Antibody swaps against Vibrio chorismate mutase

Target, Vibrio chorismate mutase (possibly one domain of it): MARQTHHLDNVIARLLRDRGLIKHEIESYLKREVYHLQPNEIAKVKKYAMHFGLDAQGKLIEEILEIRRESLIHKLTHSAIETKPLSVA

Starting antibody Fv, its heavy (HC) and light (LC) chains each numbered sequentially: VH: QVQLVESGPEMRKPGESLKISCKTSGYLSSRYDIAWVRQLPGKGLQWMGIISLKDGETRYHPSVQGHVTMSTDSSLTTAYLQWSSLKASDTGIYYCARQIHLAENDHILSSWGQGTLVTVSS VL: DIQLTQSPDSLAVSLGERATINCKSSQSLFYSGNNLNYLAWYQHKSGQPPKLLFFWASFRGSGVSDRFSGSGSGTDFTLTIDNLQAEDVALYYCQHIYGSVSNFGQGTKLEIK

Here is the predicted structure of the unmutated complex.
């Protein structure tokens, strides 16, 4: 079952479209900048799940993603034009 | 979404003190800012001010500055609103809300507590 | 000090019809640095906390129906509710979200005719 897009993903997408990015580029940007966890984040999430279970793991992941979305939106509304995201083959 | 749970209804007489609370339910982060918004009888919504849970920094609307105090606890999960001396005109519903900052100087209120009824009467 | 004036103060609209609520700001809410209008809309139903409908005039909040739309720029803003439903009965507020403090409009009461 495909997930519904988070409403802040739609905000990021709209800001990126205003800068001339197309759908594929926007999808690649979100995958890289929002959804890709760093190795240290993965380690923290795994350790948290061992102590508190998979439900708690999911809540922690959602909080990490929300923080990233908000930080990216703040950057996009403050800074000049972003370069195109790196294409993923 | 983070959930905000406020303390229960309060009844006081003028001149008494009161402290109400707003507890956050999410994994604590330095990005939580809590605004207080009130609705007095027969009036609309009024933004009262904001507190950063990270460092306790506050900013008050001039209409309430000096009359209320906002604070946070040492665990950085709870925002407080308090009066040292209540007035009958303080009767109303007090909401806490998470104020997110998606751009410079914005005051977007994304998530709201259930409201605390404060009744001040002789 | 930015003042917001909503019009009308109340309105009654038949089910399935369009409701239009206006908000006028005493100063422009447009910031040329990021091309955003610093205005939000909230729905406040009796017995519930307020709900964010729009921010930056036209950016949709979480879980807000496509029947709602926000528009406008500068000093004049509009909240539009198409195909009005019974659950849309509420008070509606605009809010300027720019500066060191914030203010709400006086509110608009929406009822079913």
């Amino acid at each position: 079952m495909a997930r519904q897009t988070h409403h802040l993903d739609n905000v990021i997408a709209r800001l990126l479209r205003d800068r001339g990015l197309i759908k594929h580029e926007i999808e690649s940007y979100l995958k890289r900048e929002v959804y890709h966890l760093q190795p240290n984040e993965i380690a923290k999430v795994k350790k948290y799940a061992m102590h508190f279970g998979l439900d708690a793991q999911g809540k922690l992941i959602e909080e990490i993603l929300e923080i990233r979305r908000e930080s990216l939106i703040h950057k996009l509304t403050h800074s000049a034009i972003e370069t195109k995201p790196l294409s993923v083959a | 979404q983070v959930q905000l749970v406020e303390s229960g209804p309060e009844m006081r007489k003028p001149g008494e003190s009161l402290k109400i609370s707003c507890k956050t339910s999410g994994y604590l982060s330095s990005r939580y800012d809590i605004a207080w918004v009130r609705q007095l009888p027969g009036k609309g919504l009024q933004w009262m001010g904001i507190i950063s849970l990270k460092d306790g920094e506050t900013r008050y609307h001039p209409s309430v500055q000096g009359h209320v105090t906002m604070s946070t606890d040492s665990s950085l999960t709870t925002a407080y609103l308090q009066w040292s001396s209540l007035k009958a005109s303080d009767t109303g519903i007090y909401y806490c809300a998470r104020q997110i900052h998606l751009a410079e100087n914005d005051h977007i209120l994304s998530s709201w507590g259930q409201g605390t009824l404060v009744t001040v009467s002789s | 000090d930015i003042q917001l004036t909503q019009s009308p103060d109340s309105l009654a609209v038949s089910l399935g019809e369009r409701a239009t609520i206006n908000c006028k700001s005493s100063q422009s809410l447009f910031y040329s640095g990021n091309n955003l209008n610093y205005l939000a809309w909230y729905q406040h139903k009796s017995g519930q906390p307020p709900k964010l409908l729009f921010f930056w005039a036209s950016f949709r909040g979480s879980g807000v129906s496509d029947r709602f739309s926000g528009s406008g720029s500068g000093t004049d803003f509009t909240l539009t509710i198409d195909n009005l439903q019974a659950e849309d009965v509420a008070l509606y507020y605009c809010q300027h979200i720019y500066g060191s403090v914030s203010n709400f409009g006086q509110g608009t009461k929406l009822e079913i005719k």

All structures and outcomes here are model predictions, and none comes from an experiment.

1. HC Ile100 in CDR-H3 grazes target Glu70, and LC Ser62 in CDR-L2 rests against target His7. What happens with valine in place of Ile100 and glycine in place of Ser62? Prediction: The mutant scores below the starting design, which remains the incumbent. It binds in a different pose, with HC Val100 against target Glu66 and Glu70 and the LC Gly62 backbone hydrogen-bonded to target Ser71. Trimming both side chains may loosen the original fit.

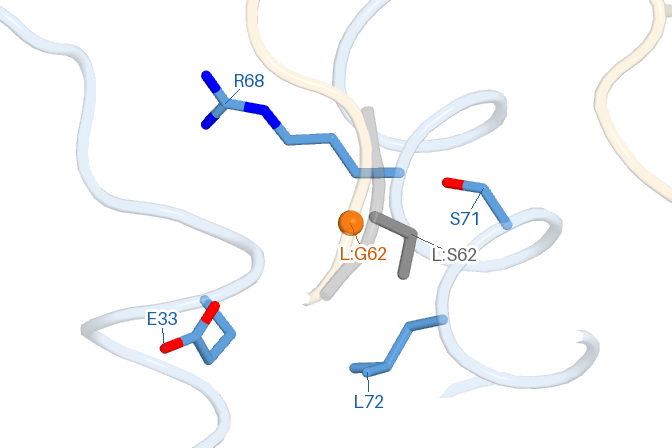
Glycine in place of LC Ser62 near target Arg68, Ser71 and Leu72, with the old binder laid onto the new pose (old side chain gray, new orange, target blue). Only one of the repeated predictions is pictured each time, with dashes for its possible hydrogen bonds; the text goes by what most predictions agree on, which may be fewer bonds.

2. HC Arg31 in CDR-H1 leans on target Ile67, while LC Ser58 in CDR-L2 hydrogen-bonds to target Arg14. How do tyrosine in place of Arg31 and aspartate in place of Ser58 fare? Prediction: This mutant scores above the incumbent and replaces it, so both swaps carry forward. HC Tyr31 keeps the Ile67 contact, and LC Asp58 forms a salt bridge with Arg14 while retaining the backbone hydrogen bond. A ring plausibly suits the hydrophobic isoleucine, as an acid suits the arginine, though their contributions cannot be separated.

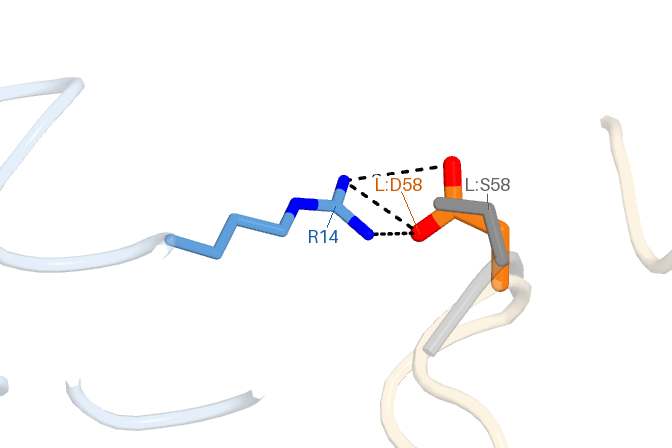
Aspartate in place of LC Ser58, with target Arg14.

3. HC Tyr27 touches target Tyr48, Ala56, Lys59, Leu60 and Glu63. HC Leu102 lies against target Glu70 and Ile73, its backbone bonded to His74 and Thr77. What about phenylalanine in place of Tyr27 and tyrosine in place of Leu102? Prediction: The pair scores below the incumbent. HC Tyr102 keeps similar partners, but HC Phe27 has no lasting contact. HC Tyr32 also loses its hydrogen bond to target Glu63, and HC Ile100 its packing against Glu70. Either the missing hydroxyl or the added bulk could unseat CDR-H1.

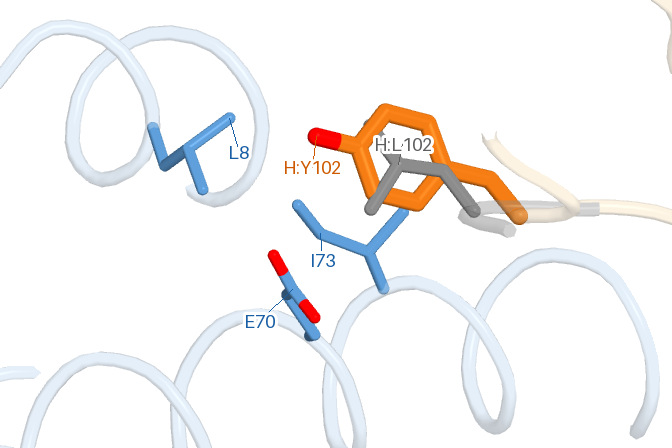
Tyrosine in place of HC Leu102, with target Leu8, Glu70 and Ile73.

4. HC Leu28 nestles among target Leu60, Glu63, Ile64 and Ile67. LC Asp58 pairs with target Arg14, and LC Arg60 and Ser62 meet target His7, the arginine only faintly. What follows from histidine in place of both Leu28 and Asp58, and tyrosine in place of both Arg60 and Ser62? Prediction: It scores far below the incumbent. HC His28 hydrogen-bonds to Glu63 but gives up Leu60 and Ile64, and LC His58 reduces the salt bridge to a hydrogen bond. The tyrosines find no new partner, and HC Leu102 loses its backbone bond to target His74. Weaker hydrophobic packing and lost charge pairing probably both matter.

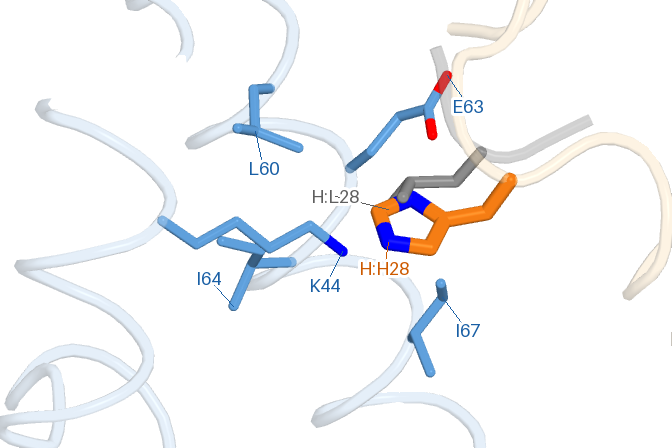
Histidine in place of HC Leu28, with target Leu60, Glu63, Ile64 and Ile67.

5. HC Ile100 and Leu102 both press against target Glu70, and the leucine also reaches Ile73, His74 and Thr77. How does CDR-H3 take alanine in place of Ile100 and isoleucine in place of Leu102? Prediction: The incumbent stays, as the mutant scores below it. HC Ala100 only skims Glu70, HC Ile102 lacks the backbone bond to Thr77, and HC Tyr27 leaves target Lys59, although HC His101 gains a backbone bond to Glu70. Isoleucine branches closer to the backbone than leucine, which may distort the loop.

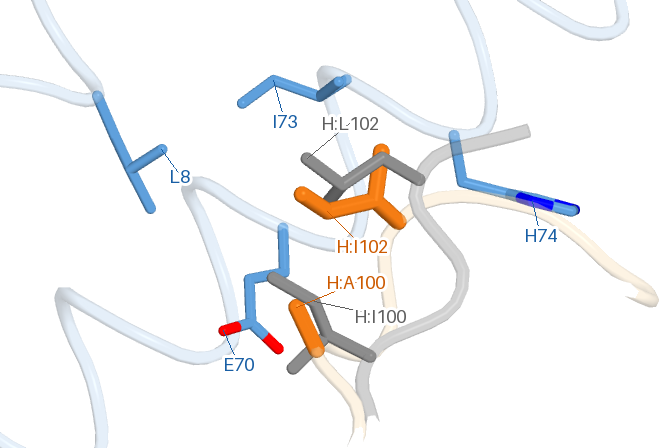
Isoleucine in place of HC Leu102 and alanine in place of HC Ile100, with target Glu70, Ile73 and His74.

6. HC Tyr31 touches target Ile67. LC framework residue Phe55 covers target Val11, LC Asp58 pairs with Arg14, and LC Phe59 spans Val11, Arg14 and Leu15. What comes of serine in place of Tyr31, arginine in place of Phe55, tyrosine in place of Asp58 and leucine in place of Phe59? Prediction: The result scores far below the incumbent, and no binding mode is dependable. Stripping aromatic cover from Val11 and trading an acid for a positive charge near Arg14 are plausible causes.

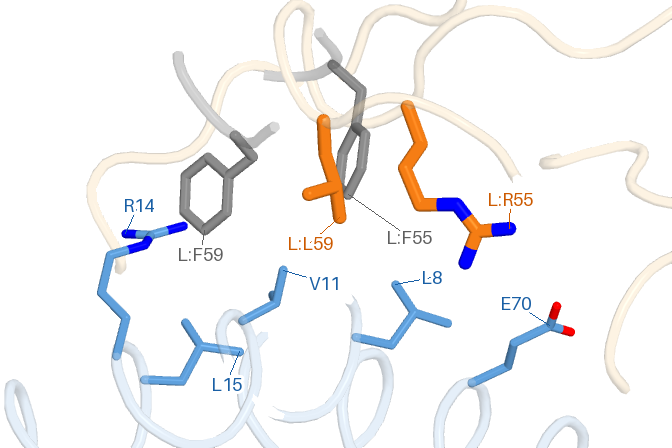
Leucine in place of LC Phe59 and arginine in place of LC Phe55, with target Val11, Arg14 and Leu15.

7. HC Leu28 and Tyr31 share target Ile67, HC Ile100 meets target Glu70, and LC Tyr31 has no regular partner. What if we put serine in place of Leu28, tyrosine in place of Ile100 and asparagine in place of each Tyr31? Prediction: The mutant scores about level with the incumbent, which stays. The pose is different: the serine and asparagines have no firm contact, while HC Tyr100 lies against target Glu63 and Glu66. The tie therefore says little about what the original pose needs.

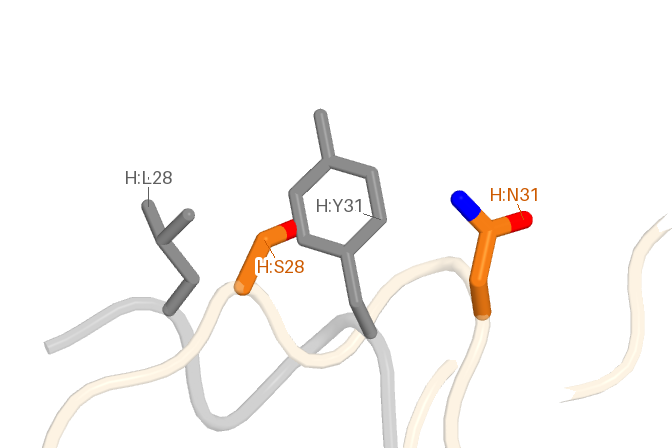
Serine in place of HC Leu28 and asparagine in place of HC Tyr31, with the old binder laid onto the new pose and no target residue close enough to draw.

8. HC Tyr27 sits by target Leu60 and its neighbors, HC Ile100 by Glu70 and LC Phe59 by Val11, Arg14 and Leu15, while LC Arg60 brushes His7. Where do lysine in place of Tyr27, leucine in place of Ile100, tryptophan in place of Phe59 and asparagine in place of Arg60 lead? Prediction: Far below the incumbent is where this mutant scores, with its placement unresolved. Lysine might be repelled by target Lys59, and tryptophan might crowd its site, but neither is tested alone.

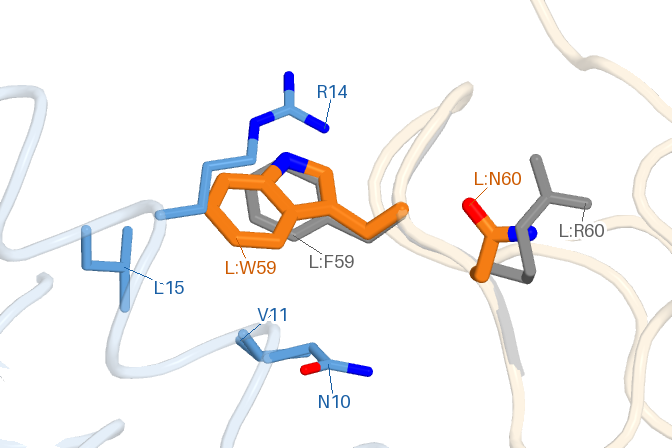
Tryptophan in place of LC Phe59 and asparagine in place of LC Arg60, laid onto the earlier pose, with target Val11, Arg14 and Leu15.

9. HC Tyr32 hydrogen-bonds to target Glu63, HC Ile100 contacts Glu70, HC His101 grazes His74, and HC Asp106 has no stable partner. What do lysine in place of Tyr32, tyrosine in place of Ile100, proline in place of His101 and threonine in place of Asp106 do? Prediction: Together they score below the incumbent. HC Tyr100 reaches target Leu8, HC Pro101 meets Glu70, and LC Phe55 and Arg60 engage His7. However, HC Lys32 makes no bond to Glu63, HC Thr106 stays unengaged, and HC Leu102 loses its backbone bond to target Thr77. The lost hydrogen bonds may outweigh the gains.

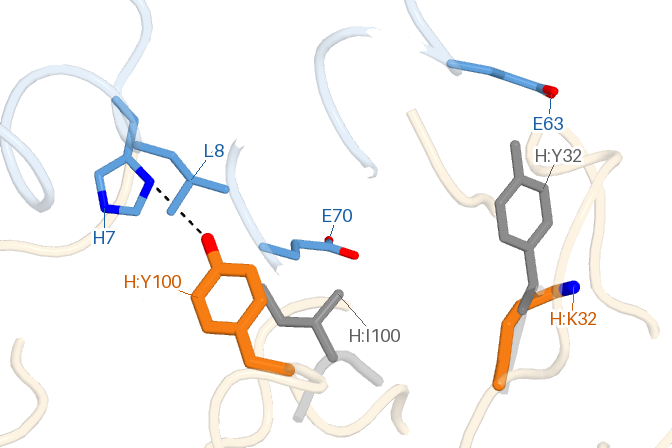
Tyrosine in place of HC Ile100 and lysine in place of HC Tyr32, with target His7, Leu8, Glu63 and Glu70.

10. HC Gly26 skims target Glu63 beside the broad contact of HC Tyr27. LC Phe59 covers target Val11, Arg14 and Leu15, and LC Ser62 touches His7. How about aspartate in place of Gly26, glutamine in place of Tyr27, arginine in place of Phe59 and asparagine in place of Ser62? Prediction: The mutant scores far below the incumbent and has no credible pose. The aromatic contacts are removed, and like charges would probably meet at both Glu63 and Arg14.

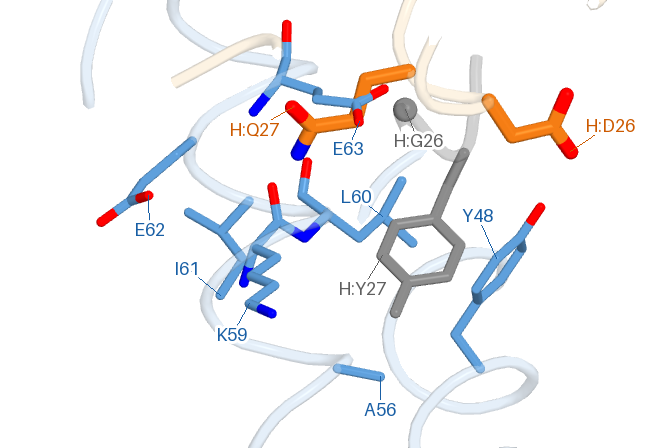
Glutamine in place of HC Tyr27 and aspartate in place of HC Gly26, laid onto the earlier pose, with target Tyr48, Lys59, Leu60 and Glu63.

11. HC His101 and Glu104 each touch target His74 only lightly. What is the effect of glutamine in place of His101 and proline in place of Glu104? Prediction: It scores far below the incumbent, with no trustworthy placement. Such faint contacts do not explain the drop, though a change in the shape of CDR-H3 might.

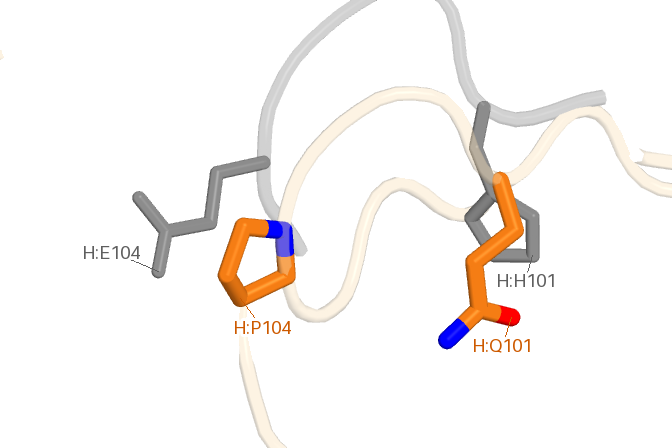
Glutamine in place of HC His101 and proline in place of HC Glu104, laid onto the earlier pose, with no target residue close enough to draw.

12. HC Tyr27 and Leu28 both contact target Leu60 and bond to Glu63 through their backbones, and the leucine extends to Ile64 and Ile67. What happens with phenylalanine in place of Tyr27 and lysine in place of Leu28? Prediction: This pair scores far below the incumbent, leaving the pose uncertain. Phenylalanine already lost its contacts here in mutant 3, and lysine likely adds the cost of a charge on a hydrophobic patch.

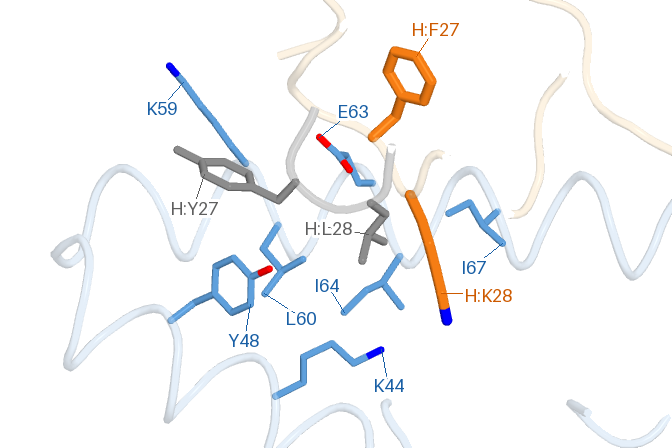
Phenylalanine in place of HC Tyr27 and lysine in place of HC Leu28, laid onto the earlier pose, with target Leu60, Glu63, Ile64 and Ile67.

13. HC Tyr31 contacts target Ile67 and HC Ile100 contacts Glu70. HC Ala103 and Glu104 brush target His74, the alanine also Thr77. How do asparagine in place of Tyr31, tyrosine in place of Ile100, leucine in place of Ala103 and aspartate in place of Glu104 perform? Prediction: They score far below the incumbent. The pose shifts, HC Tyr100 merely grazes target Glu62 and Glu66, and the other new residues hold nothing. HC Leu102 loses its backbone bond to His74, suggesting that the bulkier loop no longer sits properly.

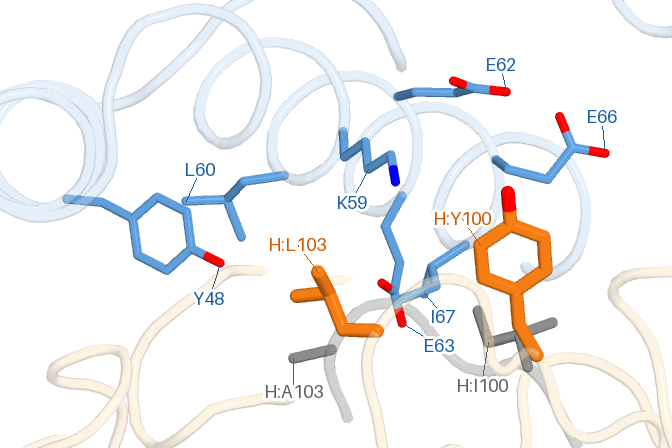
Leucine in place of HC Ala103 and tyrosine in place of HC Ile100, with the old binder laid onto the new pose near target Glu62, Glu63 and Glu66.

14. HC Gly26 grazes target Glu63, to which HC Tyr32 hydrogen-bonds. LC Asp58 pairs with target Arg14, and LC Arg60 skims His7. What about asparagine in place of Gly26, phenylalanine in place of Tyr32, glutamate in place of Asp58 and threonine in place of Arg60? Prediction: The mutant scores roughly even with the incumbent and is not kept. HC Phe32 loses the Glu63 bond, but HC Asn26 supplies another, perhaps compensating. LC Glu58 preserves the salt bridge, suggesting that either acid can serve, and LC Thr60 still just reaches His7.

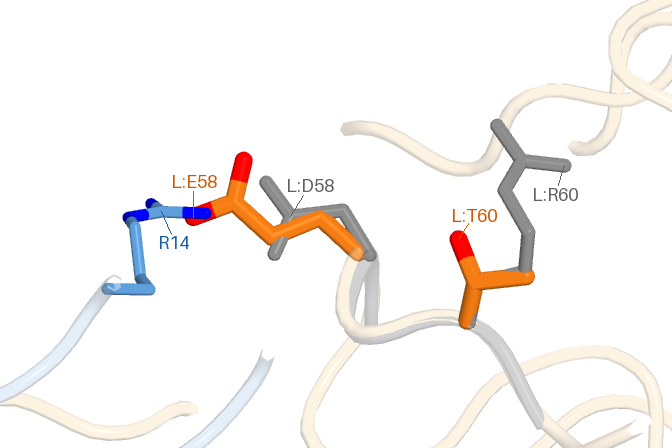
Glutamate in place of LC Asp58 and threonine in place of LC Arg60, with target Arg14.

15. HC Ala103 lightly touches target His74 and Thr77, and LC Asn34 in CDR-L1 hydrogen-bonds to the Thr77 backbone. What follows from proline in place of Ala103 and leucine in place of Asn34? Prediction: It scores far below the incumbent, and no reliable complex emerges. A leucine side chain cannot make that hydrogen bond, and proline may strain the backbone beside HC Leu102. Either could be responsible.

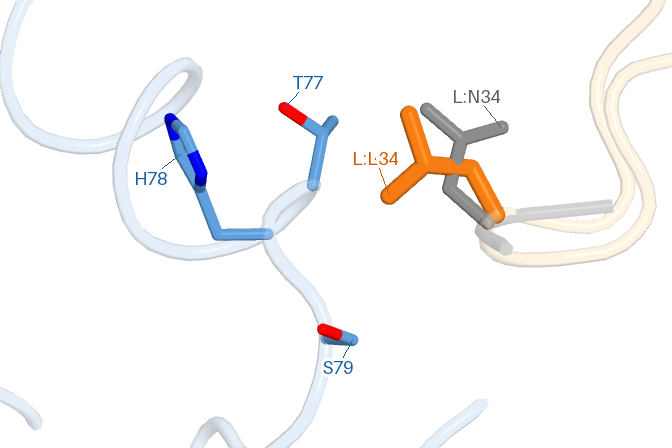
Leucine in place of LC Asn34, laid onto the earlier pose, with target Thr77, His78 and Ser79.

16. HC Leu28 lies against target Leu60, Glu63, Ile64 and Ile67. HC Ile100 meets Glu70, HC Glu104 brushes His74, and HC Asp106 is unengaged. What comes of phenylalanine in place of Leu28, alanine in place of Ile100, proline in place of Glu104 and serine in place of Asp106? Prediction: The mutant scores above the incumbent, and all four swaps carry forward. HC Phe28 keeps leucine's partners, perhaps covering them more fully, and HC Pro104 settles against His74. HC Ala100 withdraws slightly from Glu70, possibly making room for the new hydrogen bonds that HC Tyr31 and the HC His101 backbone form with it. HC Ser106 stays unengaged. No single swap can claim the gain, but Ala100 and Pro104, seen in mutants 5 and 11, are evidently acceptable in this setting.

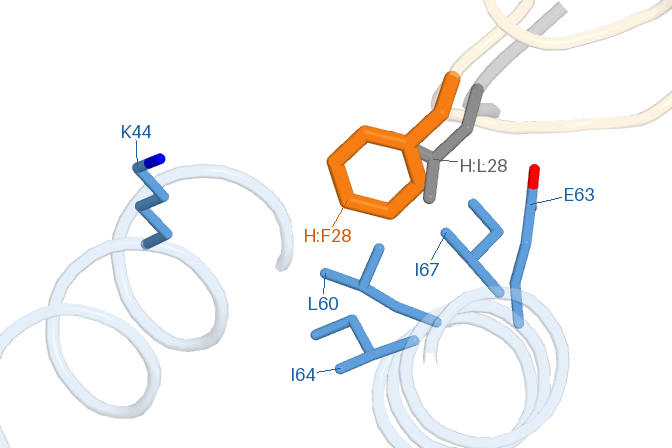
Phenylalanine in place of HC Leu28, with target Leu60, Glu63, Ile64 and Ile67.

17. HC Phe28 covers the patch around target Ile64, HC Pro104 rests on His74, LC Tyr31 now touches target Ile81, and LC Tyr98 in CDR-L3 has no regular partner. What if we put leucine in place of both Phe28 and Tyr98, aspartate in place of Pro104 and asparagine in place of LC Tyr31? Prediction: This scores far below the incumbent. HC Leu28 keeps the same partners, HC Asp104 hydrogen-bonds to target His74 and His78, and LC Leu98 remains unengaged. But LC Asn31 lets go of Ile81, and HC Tyr31 loses its bond to target Glu70. Those losses, perhaps with a floppier CDR-H3, seem to outweigh the new bonds.

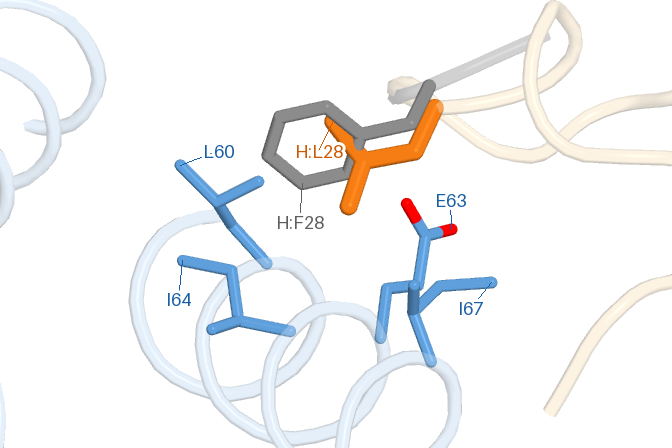
Leucine in place of HC Phe28, with target Leu60, Glu63, Ile64 and Ile67.

18. HC Tyr27 contacts target Lys59, Leu60 and Glu63, and LC Trp56 in CDR-L2 lies across target Ile73 and Thr77. How do histidine in place of Tyr27 and valine in place of Trp56 fare? Prediction: The mutant scores below the incumbent. HC His27 hydrogen-bonds to target Tyr48 and Glu63, but LC Val56 makes no lasting contact. HC Pro104 gains a contact with Thr77, while HC Leu102 loses its backbone bond there. The missing tryptophan ring is the likelier cause, though it is not isolated.

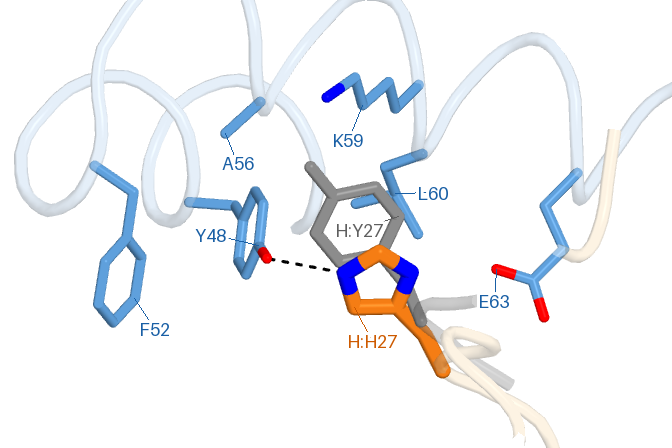
Histidine in place of HC Tyr27, with target Tyr48, Lys59, Leu60 and Glu63.

The best design overall is mutant 16, which carries HC Phe28, Tyr31, Ala100, Pro104 and Ser106 with LC Asp58. It scores far above the starting design, and its predicted interface is moderately confident.

Final sequence: VH: QVQLVESGPEMRKPGESLKISCKTSGYFSSYYDIAWVRQLPGKGLQWMGIISLKDGETRYHPSVQGHVTMSTDSSLTTAYLQWSSLKASDTGIYYCARQAHLAPNSHILSSWGQGTLVTVSS VL: DIQLTQSPDSLAVSLGERATINCKSSQSLFYSGNNLNYLAWYQHKSGQPPKLLFFWADFRGSGVSDRFSGSGSGTDFTLTIDNLQAEDVALYYCQHIYGSVSNFGQGTKLEIK

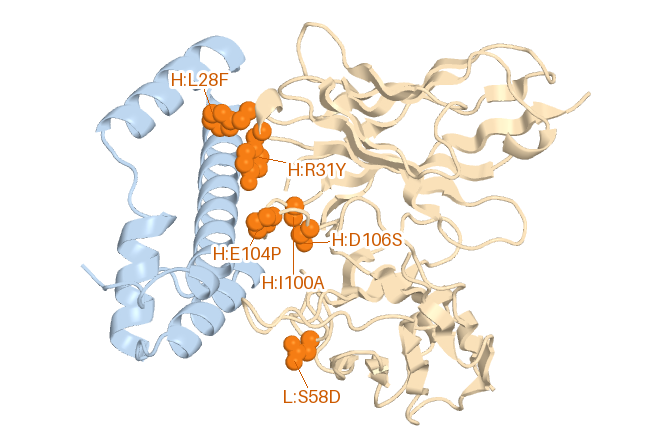
The whole final complex, with the target pale blue, the binder pale orange and the side chains that differ from the start as orange spheres.

What, then, does this target want from a binder? Because the swaps come in groups, the lessons are inferences. The predictions favor aromatic cover over the helical surface around target Leu60, Ile64 and Ile67, supplied by HC Tyr27, Phe28 and Tyr31. The acids alongside take polar partners: target Glu63 bonds to HC Tyr32 and the CDR-H1 backbone, and target Glu70 to HC Arg98, Tyr31 and the His101 backbone.

Around target Ile73, His74 and Thr77, the predictions favor HC Leu102 with its backbone bond to Thr77, a small HC Ala103, HC Pro104 and the broad ring of LC Trp56. They also favor phenylalanines at LC 55 and 59 over target Val11, an acid at LC 58 facing Arg14, and LC Tyr31 against Ile81.

They weigh against charged side chains on the hydrophobic patches, like charges near target Arg14 or Glu63, and CDR-H3 swaps that cost HC Leu102 its backbone bonds. New hydrogen bonds do not reliably raise predicted binding when hydrophobic packing is lost in exchange.